# Shaping a nanobody against a Delftia DUF1799 protein

The target was a DUF1799 domain-containing protein from Delftia, possibly just one domain of it. Its site spanned helices, strands and loops, mixing aromatic and aliphatic side chains with charged ones.

Target sequence: MQRITAEDYELWPEHALAWNVYLGCGTQWVKTRGFGGPPVWEGLNYAGVEVVMRKYQVPAELESEVFAQLQVLEVETVNLLNR

Starting nanobody: QVQLQESGGGLVQAGGSLRVSCAASGRSISTYSMAWFRQAPGKEREFLAAMGPNGNIDYGDSVRGRFTISRDYAKNSVDLQLDGLRPEDTAVYYCAAGLIPGFLDEEDAYHYWGQGTQVTVSS

Here is the predicted structure of the unmutated complex.
Amino acid sequence: MQRITAEDYELWPEHALAWNVYLGCGTQWVKTRGFGGPPVWEGLNYAGVEVVMRKYQVPAELESEVFAQLQVLEVETVNLLNR
Amino acid sequence: QVQLQESGGGLVQAGGSLRVSCAASGRSISTYSMAWFRQAPGKEREFLAAMGPNGNIDYGDSVRGRFTISRDYAKNSVDLQLDGLRPEDTAVYYCAAGLIPGFLDEEDAYHYWGQGTQVTVSS
């Protein structure tokens, strides 16, 4: 089974809505800023993600799918950055 | 997945100008936040400029007003125009790409890096 990566979202038009929401969530990323330790990226602040989805008028019938797609992007990004 | 290659470095007189370029292959630069950093010997890596996928731009305080970031989708490249160069601008200049569309000035937000191009500014 081939893994879908965050970079694949830009290339696949059916993911355009989720990609646009993702781009709108740039300030919603959270990292732990340990004094003396390296930063660890935690992921997206979901309360903020909900606001972006609402303001971008994501249709109610697509909310679960768009959110799931955002979580794919979130996990892949976290894995790439925290290696 | 994306590979980055810097070019355009060289020797330039103080007060001069230079344009460094970052060619990306494998993926469109439209996917990434793209940034330029530099590192002089014995110093920490310094943020210079970045452009997010939405076109938002940030500059480091030491270079604001002197350096200009731009992108060229046809060449799939991100360029940094270096004006008003000083000897303290001497460094290896690195291109970087990341998937977080914010935190543009933070090097830990970038996971793809080029090998760097040397810029040397003589007095």
């Amino acid at each position: 089974m081939q893994r879908i990566t965050a970079e694949d979202y830009e290339l696949w038009p059916e993911h355009a809505l989720a990609w646009n929401v993702y781009l709108g969530c740039g300030t919603q990323w959270v990292k732990t800023r340990g004094f003396g330790g390296p930063p660890v990226w935690e992921g997206l602040n979901y309360a903020g993600v909900e606001v972006v989805m609402r303001k971008y008028q994501v249709p109610a019938e697509l909310e679960s799918e768009v959110f799931a797609q955002l979580q794919v992007l979130e996990v892949e990004t976290v894995n790439l950055l925290n290696r | 997945q994306v590979q980055l290659q810097e070019s355009g470095g060289g020797l330039v007189q103080a007060g001069g100008s230079l344009r460094v370029s970052c060619a990306a292959s494998g993926r469109s630069i439209s996917t990434y936040s793209m940034a330029w950093f530099r590192q002089a010997p014995g110093k920490e890596r310094e943020f210079l400029a970045a452009m997010g996928p939405n076109g938002n731009i940030d500059y480091g305080d030491s270079v604001r007003g002197r350096f200009t970031i731009s992108r060229d989708y046809a060449k799939n490249s991100v360029d940094l125009q270096l004006d008003g160069l000083r000897p303290e601008d001497t460094a290896v200049y690195y291109c970087a790409a990341g998937l977080i569309p914010g935190f543009l000035d933070e090097e830990d937000a970038y996971h793809y890096w080029g090998q760097g191009t040397q810029v040397t500014v003589s007095s």

Every structure and binding effect here was computed, and none was measured in a laboratory. Numbering runs sequentially along each chain, without an antibody scheme. Each design was built on the best one so far, called the baseline.

## CDR3 and its neighbors

The first design was Thr31Leu + Phe103Gly + Ala109Ser. In CDR1, Thr31 had hydrogen-bonded to target Glu10 and rested on Trp19. In CDR3, Phe103 had touched target Trp29 and Trp41, and Ala109 the latter. What the trio did, basically, was sharply reduce predicted binding. No reliable binding mode emerged, perhaps because packing against the tryptophans was lost.

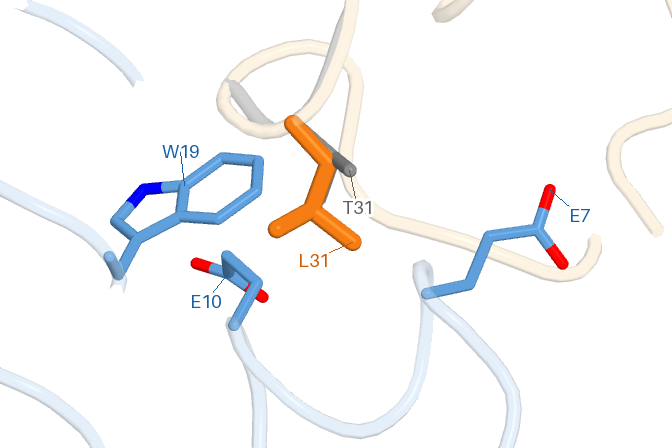
Thr31Leu overlaid on the baseline pose near target Glu7, Glu10 and Trp19, with the old side chain gray, the new orange and target residues blue. The close-ups each come from a single predicted structure, whose polar contacts are dashed; some don't hold up in repeat predictions, and the text doesn't count them.

Tyr112Asp replaced a tyrosine that had leaned on target Glu7 and hydrogen-bonded to it. The variant gained predicted affinity and became the baseline. Asp112 formed a salt bridge with target Arg83, which apparently outweighed lost contacts, including those with target Asp8 and Glu10.

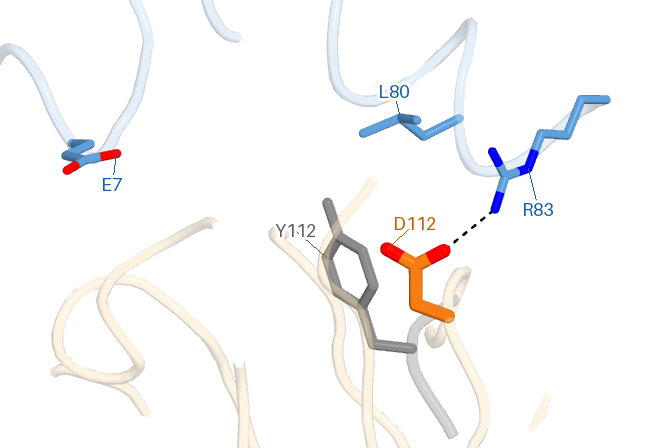
Tyr112Asp with target Glu7, Leu80 and Arg83.

Next came Gly26Tyr + Pro101Glu + Tyr110Val. Binder Gly26 and Tyr110 had grazed target Glu7 and Leu81, respectively, while Pro101 had nestled against target Tyr22, Leu23 and Gly26. Relative to the baseline, modelled binding deteriorated greatly. The nanobody could not be placed confidently, possibly because glutamate brought charge to a largely nonpolar patch.

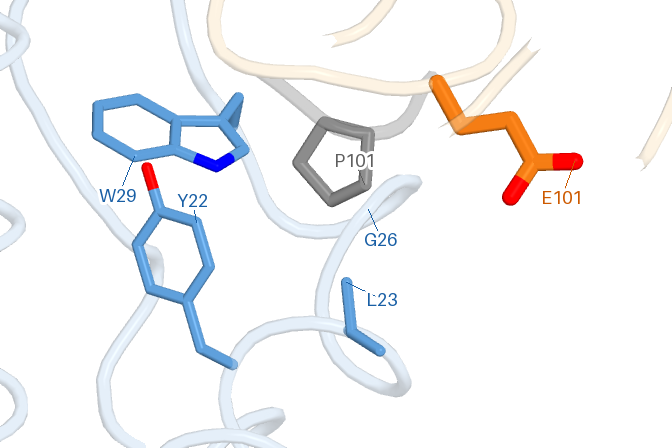
Pro101Glu overlaid on the baseline pose, near target Tyr22, Leu23 and Gly26.

Phe103Trp + Asp108Gln changed two neighbors of target Trp41. Asp108 had bonded to it through the backbone, while also touching target Pro39 and forming a salt bridge with Lys31. The pair cut predicted binding severely, leaving no dependable pose. Extra bulk, lost charge or both could have been responsible.

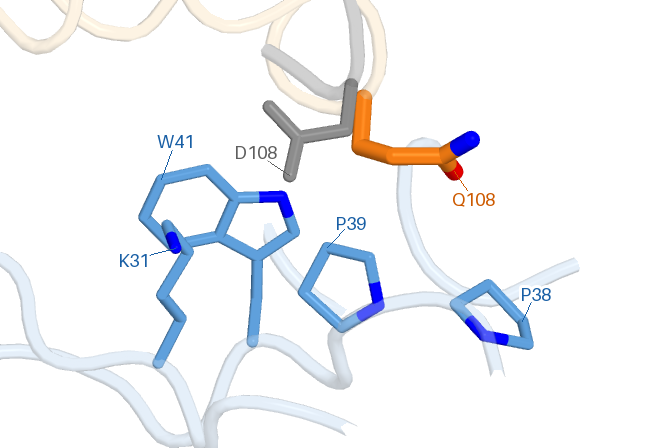
Asp108Gln with target Lys31, Pro39 and Trp41.

Tyr110Ile altered a residue that had only brushed target Leu81. The result was a large predicted affinity loss, with no convincing complex. So faint a contact could not explain this; the tyrosine may have supported CDR3's own shape.

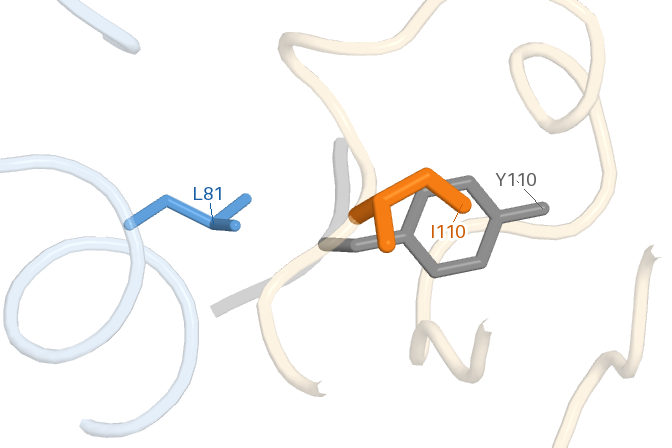
Tyr110Ile beside target Leu81.

Arg27Lys + Ile100Val + Asp108Phe followed. Arg27 had touched target Thr5, Ile100 had sat among target Trp29, Trp41, Thr77 and Leu81, and Asp108 had paired with target Lys31. Against the baseline, computed binding was far worse, and its geometry uncertain. Valine may have underfilled the hydrophobic pocket, and phenylalanine could not form a salt bridge.

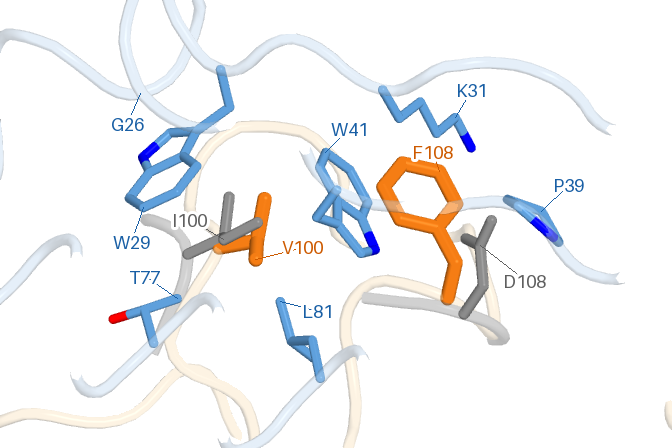
Ile100Val + Asp108Phe overlaid on the baseline pose, near target Trp29, Lys31, Trp41 and Leu81.

In Gly26Pro + Phe103Ile + Asp112Val, the old residues had respectively skimmed target Glu7, touched Trp41 and paired with Arg83. Together, the mutations reduced predicted binding. Ile103 still reached target Trp41, but Pro26 and Val112 made no lasting contacts. Losing the salt bridge plausibly contributed.

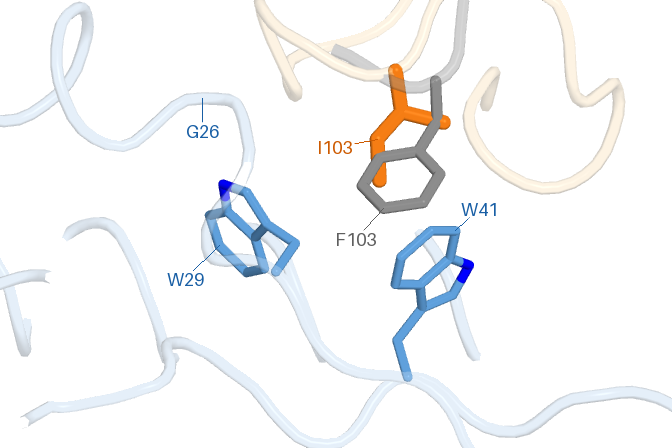
Phe103Ile with target Gly26, Trp29 and Trp41.

## CDR1 and the helical face

Arg27Asp + Thr31Phe replaced an arginine lying against target Thr5 and a threonine against target Ala6, Glu10 and Trp19. Predicted affinity rose, and both mutations were carried forward. Phe31 met target Ala6, Tyr9 and Trp19, while Asp27 just reached target Arg3. The ring probably suited its aromatic neighbors, and the acid the nearby positive charge, but neither was tested alone.

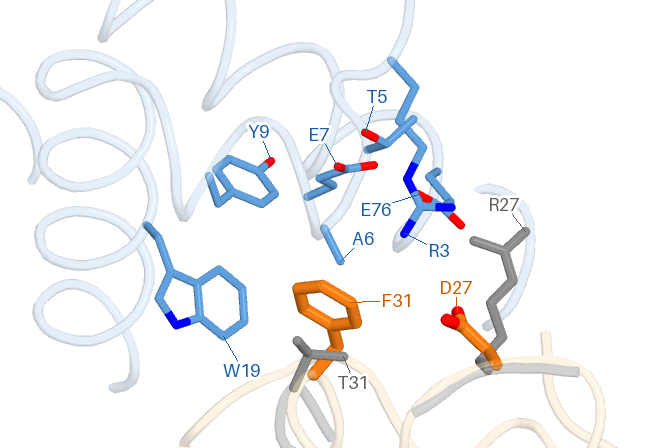
Arg27Asp + Thr31Phe with target Arg3, Ala6, Tyr9 and Trp19.

Ser30Gly + Pro101Ser changed a serine grazing target Trp19 and the proline against target Tyr22, Leu23 and Gly26. Relative to the new baseline, modelled binding deteriorated. Ser101 hydrogen-bonded to the backbone of target Leu23 but gave up the other two contacts, and binder Leu99 lost its backbone hydrogen bond to target Tyr22. The new bond seemingly could not replace proline's fit and rigidity.

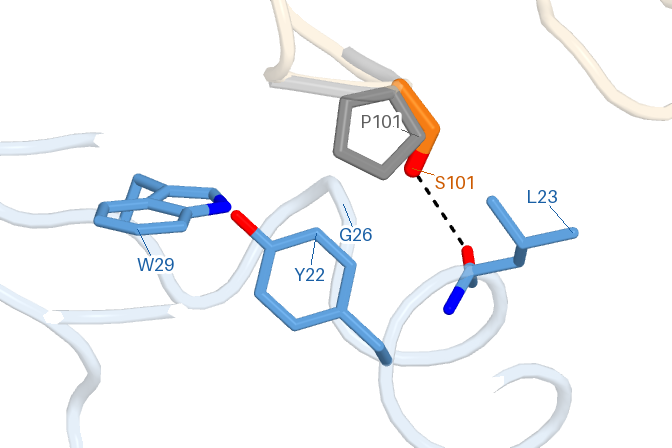
Pro101Ser with target Tyr22, Leu23 and Gly26.

Phe31Tyr + Tyr110Glu altered the ring against target Ala6, Tyr9 and Trp19, and the one near target Leu81. What they did was greatly weaken predicted binding, leaving no trustworthy pose. Removing Tyr110 had already proved costly, so the added hydroxyl at binder position 31 was not necessarily to blame.

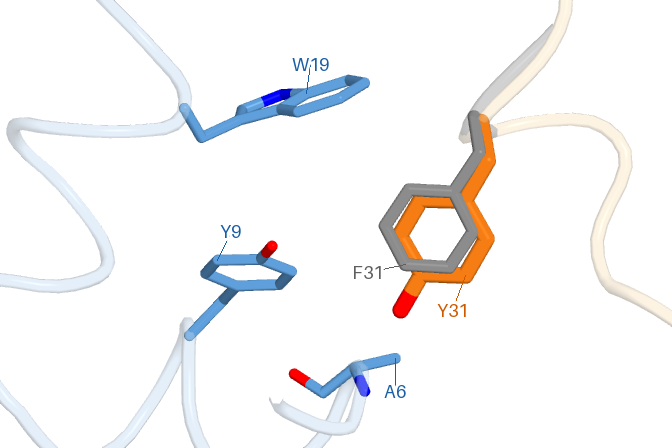
Phe31Tyr overlaid on the baseline pose, near target Ala6, Tyr9 and Trp19.

## Along CDR3 and across to CDR2

Leu99Tyr replaced a leucine that had touched target Glu76 and Thr77 and made a backbone hydrogen bond to Tyr22. The variant suffered a large predicted affinity loss. Tyr99 lay against target Thr77 and Leu80 without that bond, suggesting that the bigger ring displaced the backbone.

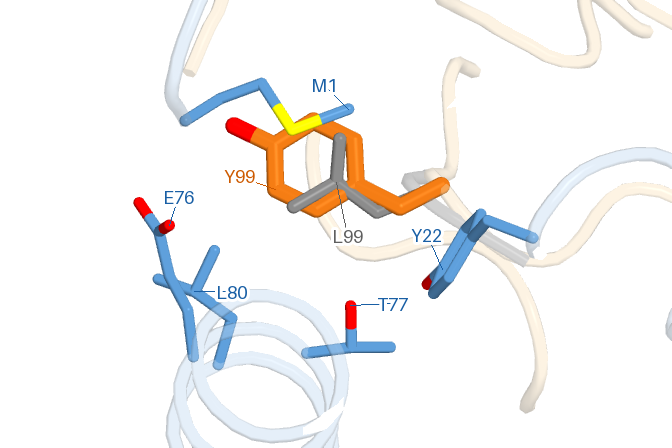
Leu99Tyr with target Tyr22, Glu76, Thr77 and Leu80.

Gly102Tyr added a ring where glycine had scarcely met target Gly26. Computed binding stayed about the same, and the baseline was retained. Tyr102 rested on target Gly26 and Thr27, so there appeared to be room but little reward for filling it.

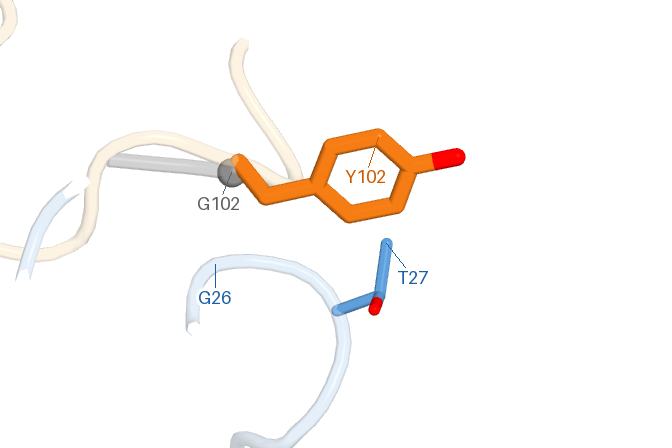
Gly102Tyr with target Gly26 and Thr27.

Tyr110Leu revisited the glancing contact with target Leu81. The mutation lowered predicted binding. Leucine made the same faint contact, again suggesting a structural role for the tyrosine, although it cost less than isoleucine had.

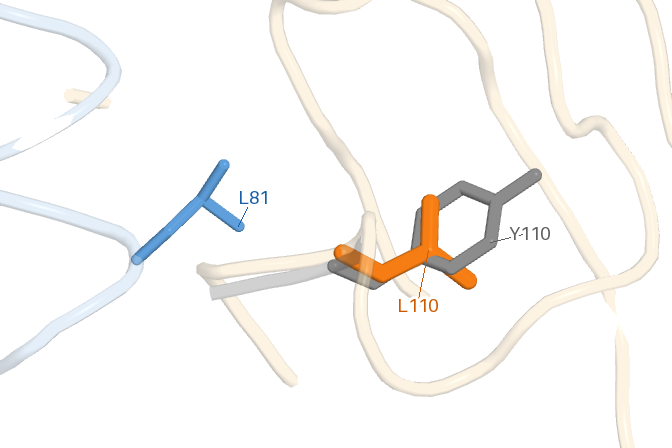
Tyr110Leu beside target Leu81.

Pro101Tyr + Gly102Ile enlarged two residues facing target Gly26, of which the proline had also touched target Tyr22 and Leu23. Predicted affinity fell steeply, and no reliable complex emerged. The loop may have been unable to accommodate such bulk against the helix.

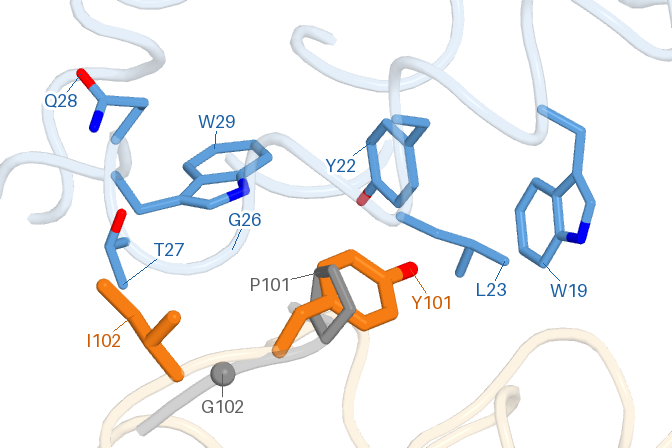
Pro101Tyr + Gly102Ile overlaid on the baseline pose, near target Tyr22, Leu23, Gly26 and Thr27.

In Phe103Gly + His111Phe, Phe103 had contacted target Trp29 and Trp41, and His111 target Leu80 and Leu81. Compared with the baseline, modelled binding deteriorated badly. Phe111 kept both leucine contacts and added a backbone hydrogen bond to target Arg83, whereas Gly103 held no steady contact. That made the glycine the likelier culprit.

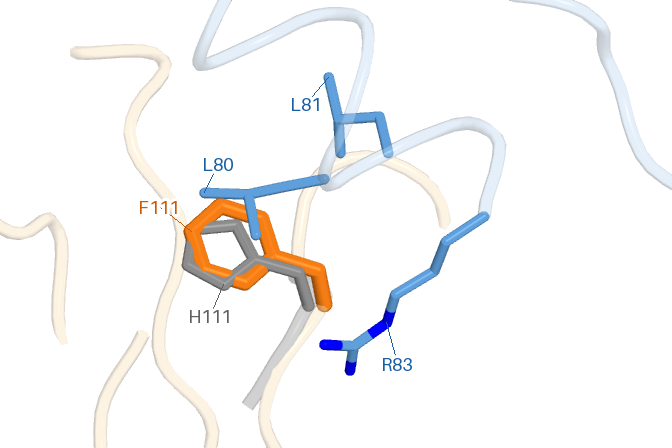
His111Phe with target Leu80, Leu81 and Arg83.

Gly102Asp + Glu106Asp + Ala109Gly came next. Glu106 had formed a salt bridge with target Lys31, while Gly102 had brushed target Gly26, and Ala109 target Trp41 and Leu81. The combination boosted predicted binding and became the baseline. Asp102 settled against target Gly26, and Asp106 kept the bridge. Binder Tyr32 gained a hydrogen bond to target Arg3, and Asp108 took over from Phe103 in packing against target Trp41. The loop perhaps seated better, though no single mutation could be credited.

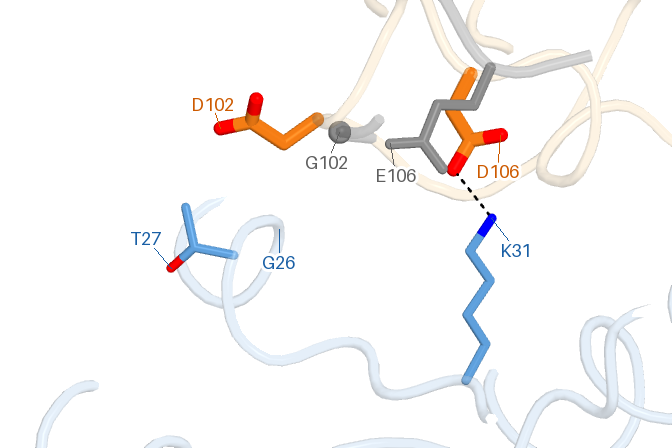
Gly102Asp + Glu106Asp with target Gly26, Thr27 and Lys31.

Pro53Val changed a CDR2 proline resting on target Trp19 and Leu23. The variant showed a large loss of predicted affinity. Valine kept both contacts; elsewhere, Ile100 lost target Thr77 while His111 and Asp112 gained bonds to target Arg83. These shifts did not readily explain the drop, so proline's backbone constraint may have mattered.

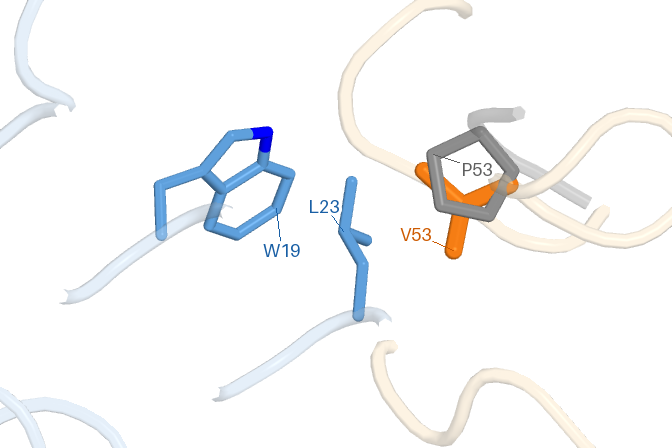
Pro53Val with target Trp19 and Leu23.

Pro101Arg changed only the proline against target Tyr22, Leu23 and Gly26. Relative to the baseline, expected binding deteriorated severely, with no credible pose. Like the glutamate, serine and tyrosine designs, this suggested that the spot needed something compact, rigid and nonpolar.

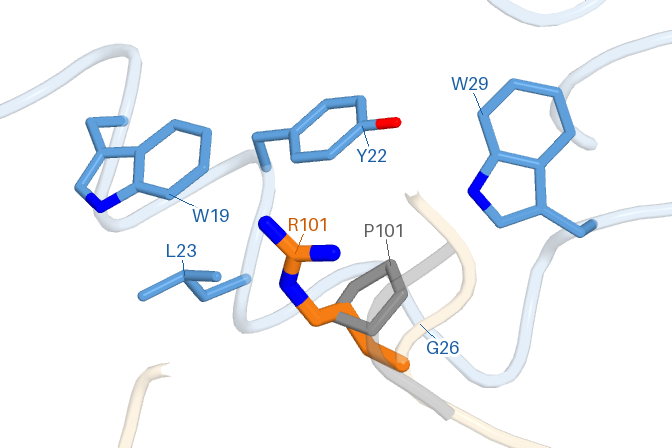
Pro101Arg overlaid on the baseline pose, near target Tyr22, Leu23 and Gly26.

## The whole interface

The best design carried Arg27Asp + Thr31Phe + Gly102Asp + Glu106Asp + Ala109Gly + Tyr112Asp. It was predicted to bind far better than the starting nanobody, with a confidently modelled interface.

Final sequence: QVQLQESGGGLVQAGGSLRVSCAASGDSISFYSMAWFRQAPGKEREFLAAMGPNGNIDYGDSVRGRFTISRDYAKNSVDLQLDGLRPEDTAVYYCAAGLIPDFLDDEDGYHDWGQGTQVTVSS

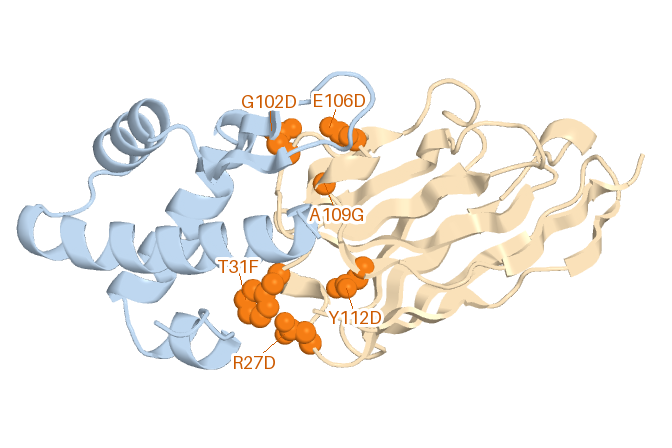
The final complex, with the target pale blue, the binder pale orange and side chains that differ from the start as orange spheres.

The predictions favored a closely fitted hydrophobic center. Binder Ile100 sat among target Trp29, Trp41, Thr77 and Leu81, while Leu99 and Pro101 held the helix around target Tyr22. Binder Phe31 and Pro53 covered target Trp19, and His111 met target Leu80 and Leu81.

Around that center, they favored acids facing the target's positive charges: Asp27 with target Arg3, Asp106 with Lys31, and Asp108 with Lys31 and Arg33. Binder Asp112 also helped, although its salt bridge was absent from the final model.

The clearest things to avoid in the binder were tyrosine at position 99 and replacing Pro53, Pro101 or Tyr110. Designs that changed Ile100, Phe103 or Asp108 also lost predicted affinity, though always alongside other mutations. Overall, the predictions favored keeping the residues likely to shape the loops, even when they hardly touched the target.